An antibody Fv against a DUF1507 domain-containing protein

The starting design is an antibody Fv of 239 residues, made of a VH and a VL chain, and the modelling finds no settled way for it to sit on its target. That target is a DUF1507 domain-containing protein from Lactobacillales, and the sequence used may be just one domain of it. All structures and binding effects here are computed, not measured.

Target: MNDSKTVGVLKKNADNIYQLILRQKEHLCLAQCPAFEEVIDTQLFGLSKQLDFAVQIGKIDEDKSHEILNHLEKALNEVYQESHEIIKKEKLNETTKTTD

Starting design: VH: QVQLPESGPRLVKPSETLSLTCSVSGESIFFIKRLWTWIRQHPGKGLEWIGNISYSGSANYSPSLKTRLTISIDTSKNQFYLRLNSATAADTAVYYCARAYIQPLLPGINFYYMDVWGQGTTVTVSS VL: DIVMTQSPLSLPVTPGEPASISCRSSQSLLFDDGYTLLDWYLQKPGQSPQLLIYLVSNRASGVPDRFSGSGSGTYFTLKISRVEAEDVGVYYCMQSLQSPATFGQGTKVEIK

This is the structural model for those sequences.
């Protein structure tokens, strides 16, 4: 049903997208920069086509394809939550500067 | 331009399933900062949020409809769907699809705003 | 569910004059990051809703600066500094702090 080598390659490709986003987290541009959103969307579109192909040729099923995407979405949400915490801290720091 | 035309049967018999399609044009539905949303408006009444779905197929549903409601997505067709089982006259409404944009700094359980709306399709549940 | 209550429900106006619409939520719309999750939509006659104001006070793209939003906590106001004929329609406030997202009942703005 699900070819283990195919699953391994697709999970690695998903992880590469995660790492790309993780490296951008510290610049804060990712969440506020449409150009970087477009780059990430292009990477996700590419992964979605690899997943579609693997399903069409019978190497994985639809459930495995959705599982890989769900794990990536969860990982990306964690990066966005951390970026949000950085923004909260910057907002607090600007407030304490003005009271000094 | 992003456009979100709704389509599906305009008349549904009681107890049958209400099924609608939202066709997304002008951008890929596979976009990370978007939630693809269904909203309805009963005759002479206000707006009611029904639910949404992300690019990965993760859906959220209004608690009042959750037991009858399925939202799904087909990225290869750039479409997302509404299925509402066991329709009653109370489901008669104009149904809108909308793109919910997540504020870039606020990853969330909830959406911040719907910046693109479809034209709406009227569904009547009647014998 | 968070209940959103608008006032007035009907608002007849004279072109060129100001208009004000209020919205109350049954609980605070303040999120833990300092953002307040309150938006305004306009549904013109025979049209789909369109985004007008997001996050209390930010105008959506293409929205004239005669529209302004304000408020905090549980009380919010949409103001139109000089009403024009094209501003007629039903105005809705909406919260997205808690699922399900909920709308106010609508305020119908119409020319006297």
């Amino acid at each position: 049903m699900n070819d283990s080598k195919t699953v391994g390659v697709l999970k690695k490709n998903a992880d590469n997208i995660y790492q790309l986003i993780l490296r951008q987290k510290e610049h804060l541009c990712l969440a506020q920069c449409p150009a970087f959103e477009e780059v990430i969307d292009t990477q996700l579109f590419g992964l979605s086509k690899q997943l579609d192909f693997a399903v069409q040729i019978g190497k994985i099923d639809e459930d495995k394809s959705h599982e890989i995407l769900n794990h990536l979405e969860k990982a990306l949400n964690e990066v966005y939550q951390e970026s949000h915490e950085i923004i909260k801290k910057e907002k607090l720091n600007e407030t304490t500067k003005t009271t000094d | 331009q992003v456009q979100l035309p709704e389509s599906g049967p305009r008349l549904v018999k009681p107890s049958e399933t209400l099924s609608l399609t939202c066709s997304v044009s002008g951008e890929s539905i596979f976009f990370i900062k978007r939630l693809w949303t269904w909203i309805r408006q009963h005759p002479g009444k206000g707006l009611e949020w029904i639910g949404n779905i992300s690019y990965s197929g993760s859906a959220n549903y209004s608690p009042s409809l959750k037991t009858r409601l399925t939202i799904s997505i087909d990225t290869s067709k750039n479409q997302f769907y509404l299925r509402l089982n066991s329709a009653t006259a109370a489901d008669t409404a104009v149904y809108y699809c909308a793109r919910a944009y997540i504020q870039p700094l606020l990853p969330g359980i909830n959406f911040y705003y719907m910046d693109v709306w479809g034209q709406g399709t009227t569904v009547t549940v009647s014998s | 569910d968070i209940v959103m209550t608008q006032s007035p429900l009907s608002l007849p106006v004279t072109p060129g004059e100001p208009a004000s619409i209020s919205c109350r939520s049954s609980q605070s719309l303040l999120f833990d990051d300092g953002y307040t999750l309150l938006d305004w939509y306009l549904q013109k006659p025979g049209q789909s809703p369109q985004l007008l104001i997001y996050l209390v006070s930010n105008r959506a793209s293409g929205v004239p600066d005669r529209f302004s939003g304000s408020g905090s906590g549980t009380y919010f106001t949409l103001k139109i500094s000089r009403v024009e004929a094209e501003d007629v329609g039903v105005y809705y406030c909406m919260q997205s702090l808690q699922s399900p997202a909920t709308f106010g009942q609508g305020t119908k703005v119409e020319i006297k």

Residues are numbered sequentially along each chain, with no antibody numbering scheme. Binder residues are marked VH or VL. Each variant is built on and compared with the reference, the best design so far.

With VH Phe30 to Val in CDR-H1 and VH Tyr55 to Arg in CDR-H2, the binder is predicted to bind less tightly than the starting design. One aromatic ring gives way to a small branched group and the other to a positive charge. Neither design docks convincingly, so contacts cannot explain the loss, and the swaps cannot be judged separately.

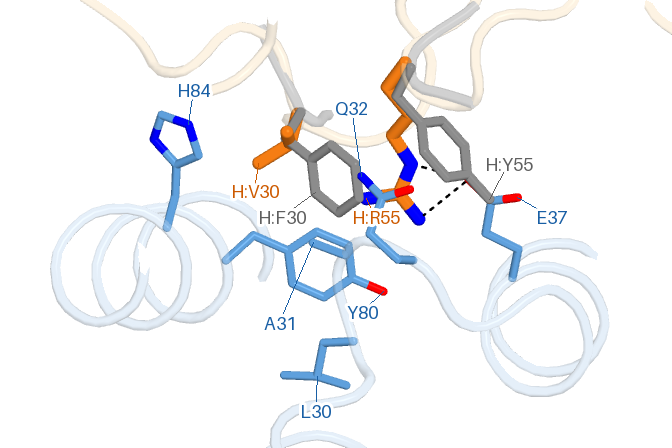
VH Phe30 to Val and VH Tyr55 to Arg near target Gln32, Glu37, Tyr80 and His84, with the reference laid onto the variant's pose, old side chains gray, new ones orange and target residues blue. The close-ups each come from a single predicted structure, whose polar contacts are dashed; the text goes by what most predictions agree on, which may be fewer bonds.

VH Phe30 to Trp with VH Ser58 to Asn, set against the reference, leaves the predicted advantage with the reference. The pair enlarges a ring in CDR-H1 and a polar side chain in CDR-H2. The placement stays uncertain, with no dependable contacts to interpret.

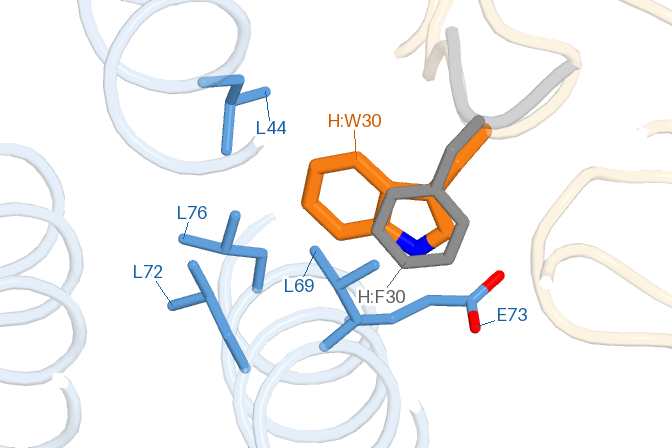
VH Phe30 to Trp near target Leu44, Leu69, Leu72, Glu73 and Leu76, with the reference laid onto the variant's pose.

After VH Lys33 to Met, the predicted affinity is lower. The swap keeps a long side chain in CDR-H1 but removes its positive charge. That charge may be useful, though with no reliable pose for either design this is only a guess.

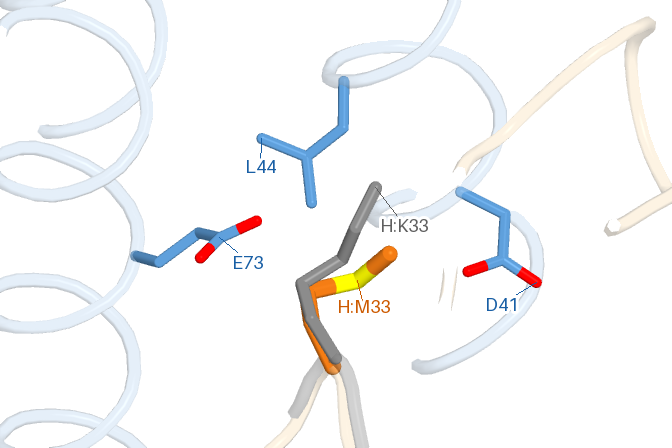
VH Lys33 to Met near target Asp41, Leu44 and Glu73, with the reference laid onto the variant's pose.

Predicted affinity after VH Pro104 to Leu stands far above that of the reference. The Fv now takes up a well-defined position, with the new leucine in CDR-H3 resting against target His84. Leucine offers the histidine ring a larger nonpolar surface, and removing proline frees the backbone, so either effect may help the loop settle. This variant becomes the reference.

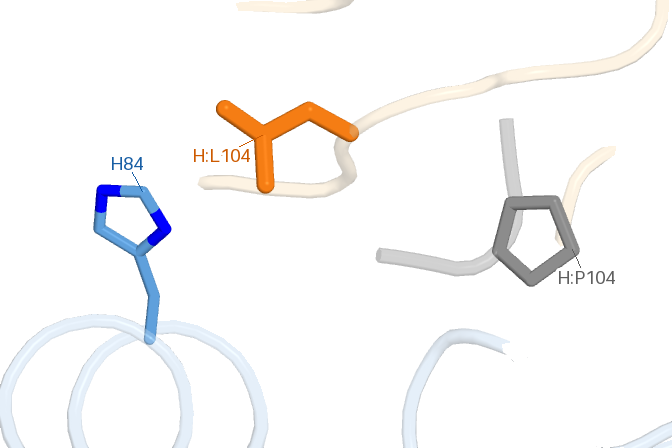
VH Pro104 to Leu beside target His84, with the previous design laid onto the variant's pose.

The VH Ser28 to Pro variant looks like a step backward in predicted binding. Serine and proline both lie against target Phe45, so the contacts do not account for the drop. Proline may restrict the CDR-H1 backbone in an unhelpful way.

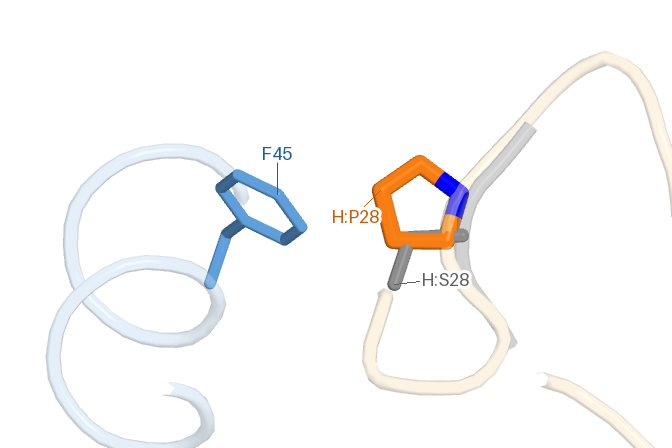
VH Ser28 to Pro beside target Phe45.

VH Phe30 to Tyr counts as a heavy loss for predicted binding. The phenylalanine nestles among target Leu44, Ser48 and Leu69, whereas the tyrosine variant no longer docks reliably. The only addition is a hydroxyl, which probably lacks either room or a hydrogen-bond partner in this largely nonpolar patch.

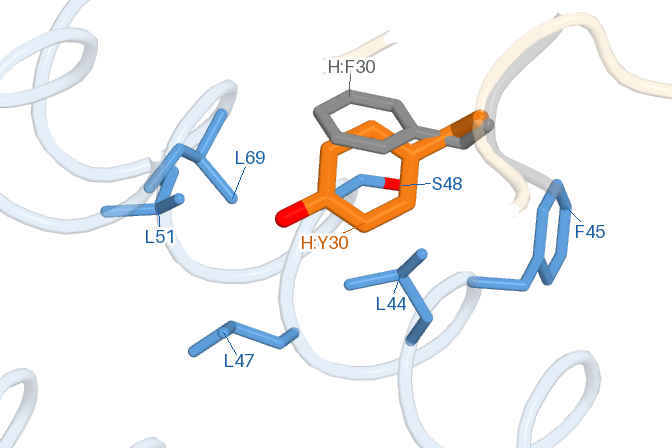
VH Phe30 to Tyr among target Leu44, Phe45, Leu47, Ser48, Leu51 and Leu69, with the variant laid onto the reference pose.

With VH Gln103 to Asp, the binder is expected to bind less tightly. The glutamine in CDR-H3 only grazes target Gln32, and the shorter, charged aspartate holds no lasting contact. CDR-H1 also rearranges its contacts: VH Lys33 loses a hydrogen bond to the backbone of target Ala31, VH Ile32 moves from target Ile40 to Asp41, and VH Phe30 replaces VH Ser28 against target Phe45. The cost may therefore be indirect.

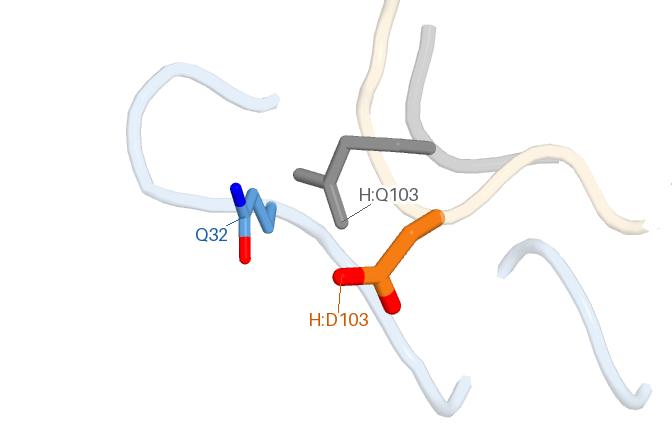
VH Gln103 to Asp near target Gln32.

VH Leu105 to Pro, set against the reference, gives the predicted advantage to the variant. Leucine touches target Asn77 and Tyr80, and proline keeps only the latter. Elsewhere, VH Thr75 gains a hydrogen bond to target Asp52, while VL Asp32 hydrogen-bonds to target His84 and VL Tyr35 leans on it. VH Ile32 lets go of target Tyr80, VH Pro107 of Asn77, and VL Asp33 of His84. Proline plausibly stiffens CDR-H3 in a shape that seats both chains better. The swap joins VH Leu104 in the reference.

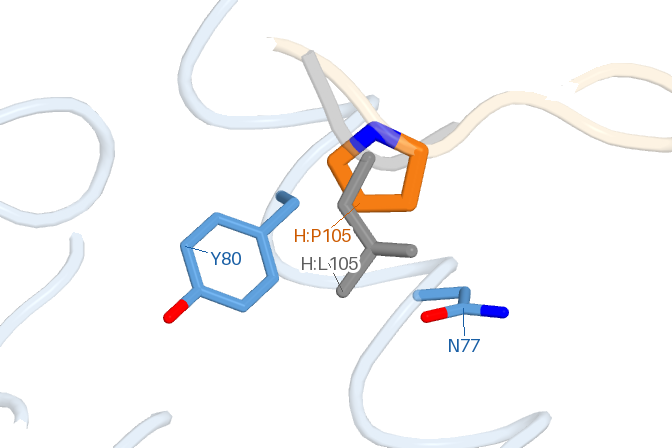
VH Leu105 to Pro beside target Asn77 and Tyr80.

After VH Tyr55 to Phe, the computed affinity is lower. Either ring lies against target Leu44, Leu69 and Glu73, so the local contacts do not show why the hydroxyl matters. Farther away, VL Asp32 loses its hydrogen bond to target His84 and VL Asp33 touches that residue instead, which hints at a small change in seating.

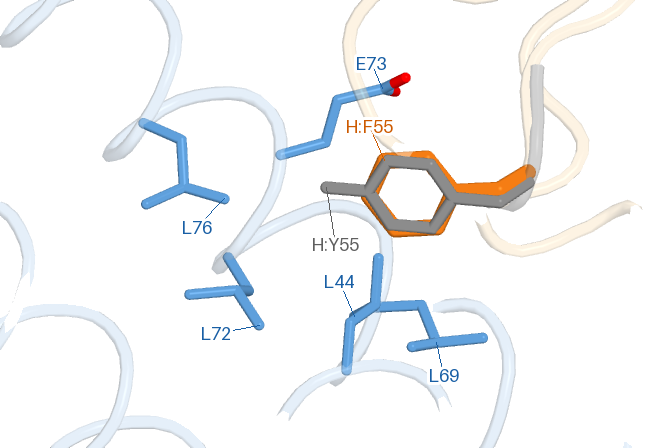
VH Tyr55 to Phe among target Leu44, Leu69, Leu72, Glu73 and Leu76.

Predicted affinity after VH Arg34 to Lys with VH Pro105 to Leu stands far below that of the reference. The arginine brushes target Glu37 and Asp41, while lysine keeps no stable contact. The restored leucine regains target Asn77, and some nearby packing is added, but VH Thr75 loses its bond to target Asp52 and VL Tyr35 leaves His84. Undoing the proline probably explains part of the fall. Losing arginine's reach toward the acids may add to it, although that swap is not tested alone.

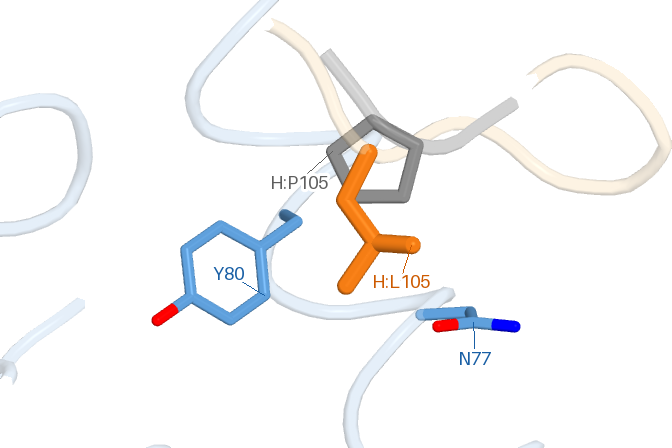
VH Pro105 to Leu beside target Asn77 and Tyr80.

The variant with VH Tyr55 to Arg and VH Tyr101 to Lys looks like a setback in the predictions. VH Arg55 forms a salt bridge with target Glu73 and a hydrogen bond to Asn70, but gives up the tyrosine's packing against Leu44 and Leu69. In CDR-H3, VH Lys101 trades a hydrogen bond to target Glu37 for a salt bridge with Asp41. The pose shifts, drawing VH Phe30 away from target Ser48 toward His66 and Asn70. The new charge pairs apparently fail to repay the lost fit, though neither swap can be singled out.

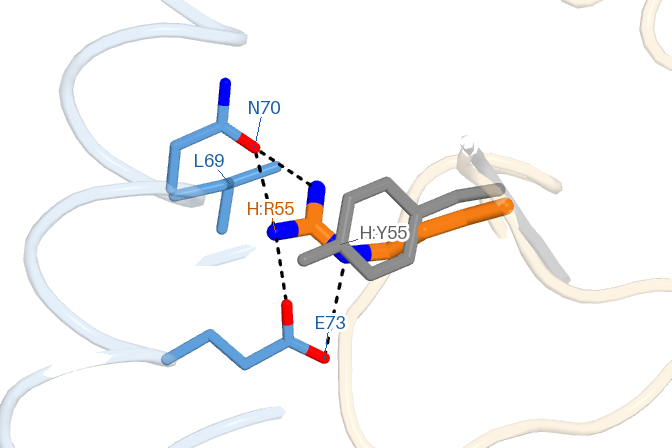
VH Tyr55 to Arg near target Leu69, Asn70 and Glu73, with the reference laid onto the variant's pose.

VH Ser56 to Ile counts as a large loss for predicted binding. The serine in CDR-H2 fits against target Leu69, Asn70 and Glu73 and hydrogen-bonds to Glu73. Isoleucine has no hydroxyl to offer and touches only Glu73. VH Phe30 also slips off target Leu69 and VH Ile32 off Ile40, suggesting that the extra bulk disturbs the neighbouring loop.

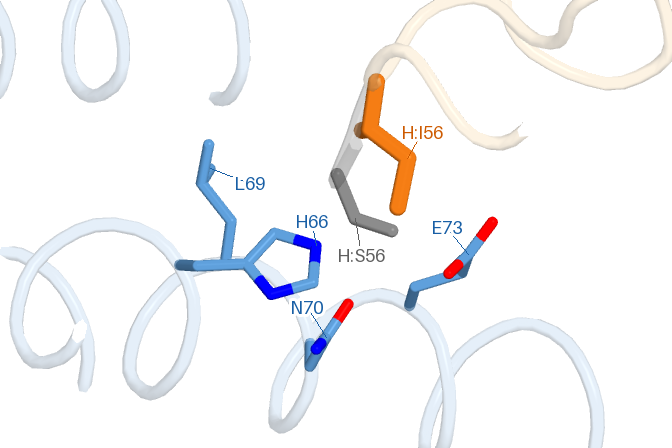
VH Ser56 to Ile near target His66, Leu69, Asn70 and Glu73.

With VH Leu104 to Lys, the binder is predicted to bind much less tightly. Leucine sits firmly against target His84, which lysine hardly reaches. VL Tyr35 loses its hold on the same histidine, and the bond from VH Thr75 to target Asp52 disappears. A flexible, charged side chain seems a poor substitute for compact nonpolar packing here.

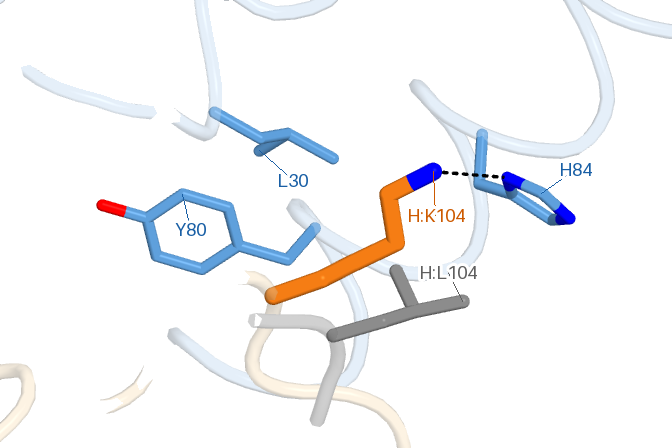
VH Leu104 to Lys near target Leu30, Tyr80 and His84.

VH Phe30 to Met with VH Phe31 to Arg, set against the reference, gives the predicted edge to the variant. In the current reference VH Phe30 touches target Ser48 and Leu69, and methionine reaches Leu44 as well, perhaps because its flexible chain follows the surface better. VH Phe31 lies against target Asp41, and arginine keeps that contact while adding a salt bridge. Both swaps make chemical sense, but their shares of the gain are unknown. Both carry forward into the reference.

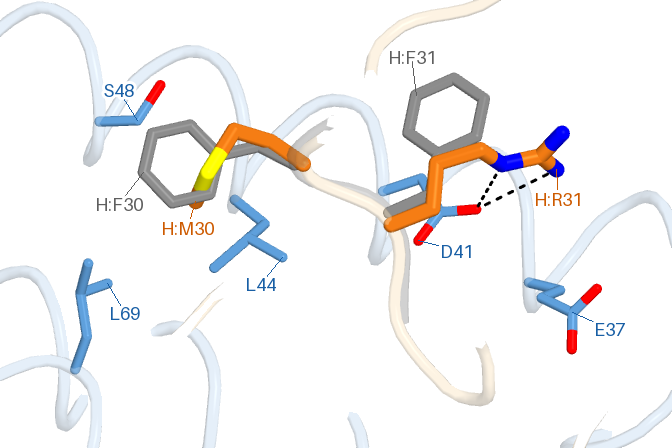
VH Phe30 to Met and VH Phe31 to Arg among target Glu37, Asp41, Leu44, Ser48 and Leu69.

After VH Ser56 to Asn, the predicted affinity is far lower. In the updated reference, the serine hydrogen-bonds to target Asn70 and Glu73, makes a backbone hydrogen bond with His66 and touches Leu69. With asparagine, the Fv has no dependable pose. Polarity alone appears insufficient, and the amide may be too large for the space.

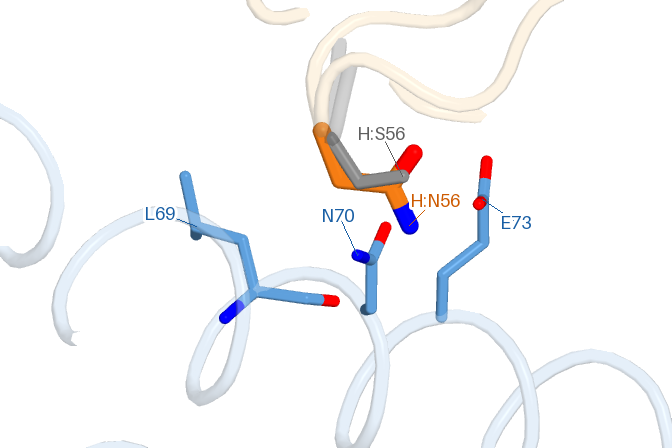
VH Ser56 to Asn near target Leu69, Asn70 and Glu73, with the variant laid onto the reference pose.

Predicted affinity after VH Ser56 to Thr stands below that of the reference. Threonine stays in contact with target Leu69, Asn70 and Glu73 but makes none of the serine's hydrogen bonds. Its extra methyl may turn the hydroxyl away from its partners. The loss is milder than with isoleucine or asparagine, as would be expected of a tight site.

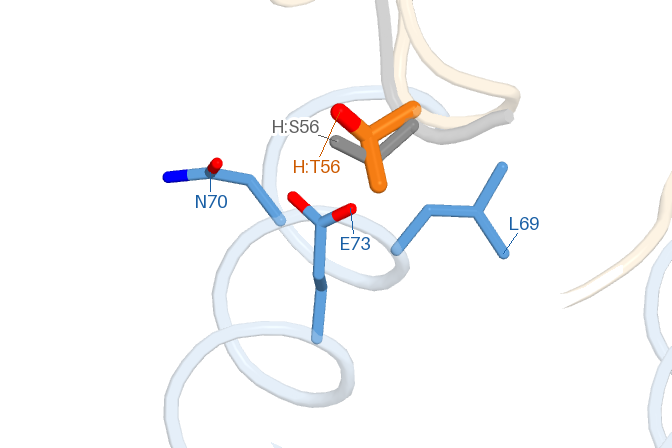
VH Ser56 to Thr beside target Leu69, Asn70 and Glu73.

The best design overall carries VH Phe30 to Met, Phe31 to Arg, Pro104 to Leu and Leu105 to Pro, with VL unchanged. It is predicted to bind far better than the starting design, and its modelled interface is well defined.

Final design: VH: QVQLPESGPRLVKPSETLSLTCSVSGESIMRIKRLWTWIRQHPGKGLEWIGNISYSGSANYSPSLKTRLTISIDTSKNQFYLRLNSATAADTAVYYCARAYIQLPLPGINFYYMDVWGQGTTVTVSS VL: DIVMTQSPLSLPVTPGEPASISCRSSQSLLFDDGYTLLDWYLQKPGQSPQLLIYLVSNRASGVPDRFSGSGSGTYFTLKISRVEAEDVGVYYCMQSLQSPATFGQGTKVEIK

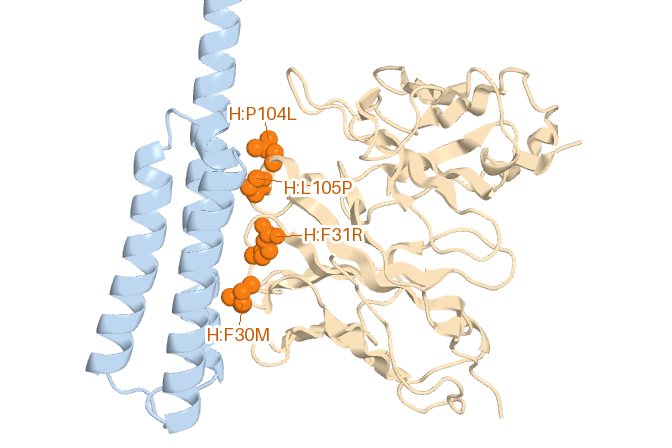
The whole final complex, with the target pale blue, the binder pale orange and the side chains that differ from the start shown as orange spheres.

The predictions favor a binder that covers a helical surface of this target, matching nonpolar side chains to its packing sites and positive ones to its acidic patch. At target His84, they favor leucine at VH 104 over proline or lysine. Proline follows at VH 105, against target Tyr80 and, in the final model, Asn77, while VH Leu106 and Pro107 cover target Gln81. VL Tyr35 and VL Asp32 also hold target His84, and the aspartate pairs with target Lys88, although it lies close to the like charge of Glu85.

The patch around target Leu44, Ser48 and Leu69 suits a nonpolar side chain at VH 30, methionine in the best design, with tyrosine at VH 55 and serine at VH 28 against nearby target Phe45. The acidic patch is met by VH Arg31 at target Asp41, and by VH Lys33, Arg34 and Tyr101 at target Glu37, with VH Ile32 packing in between. Target Asn70 and Glu73 call for a small hydroxyl, supplied by VH Ser56 and supported at Glu73 by VH Ser54.

The predictions argue most strongly against a larger residue at VH 56, tyrosine at VH 30 and lysine at VH 104. They also disfavor proline at VH 28, phenylalanine at VH 55 and aspartate at VH 103. Added salt bridges are favored here only where the existing packing and pose survive.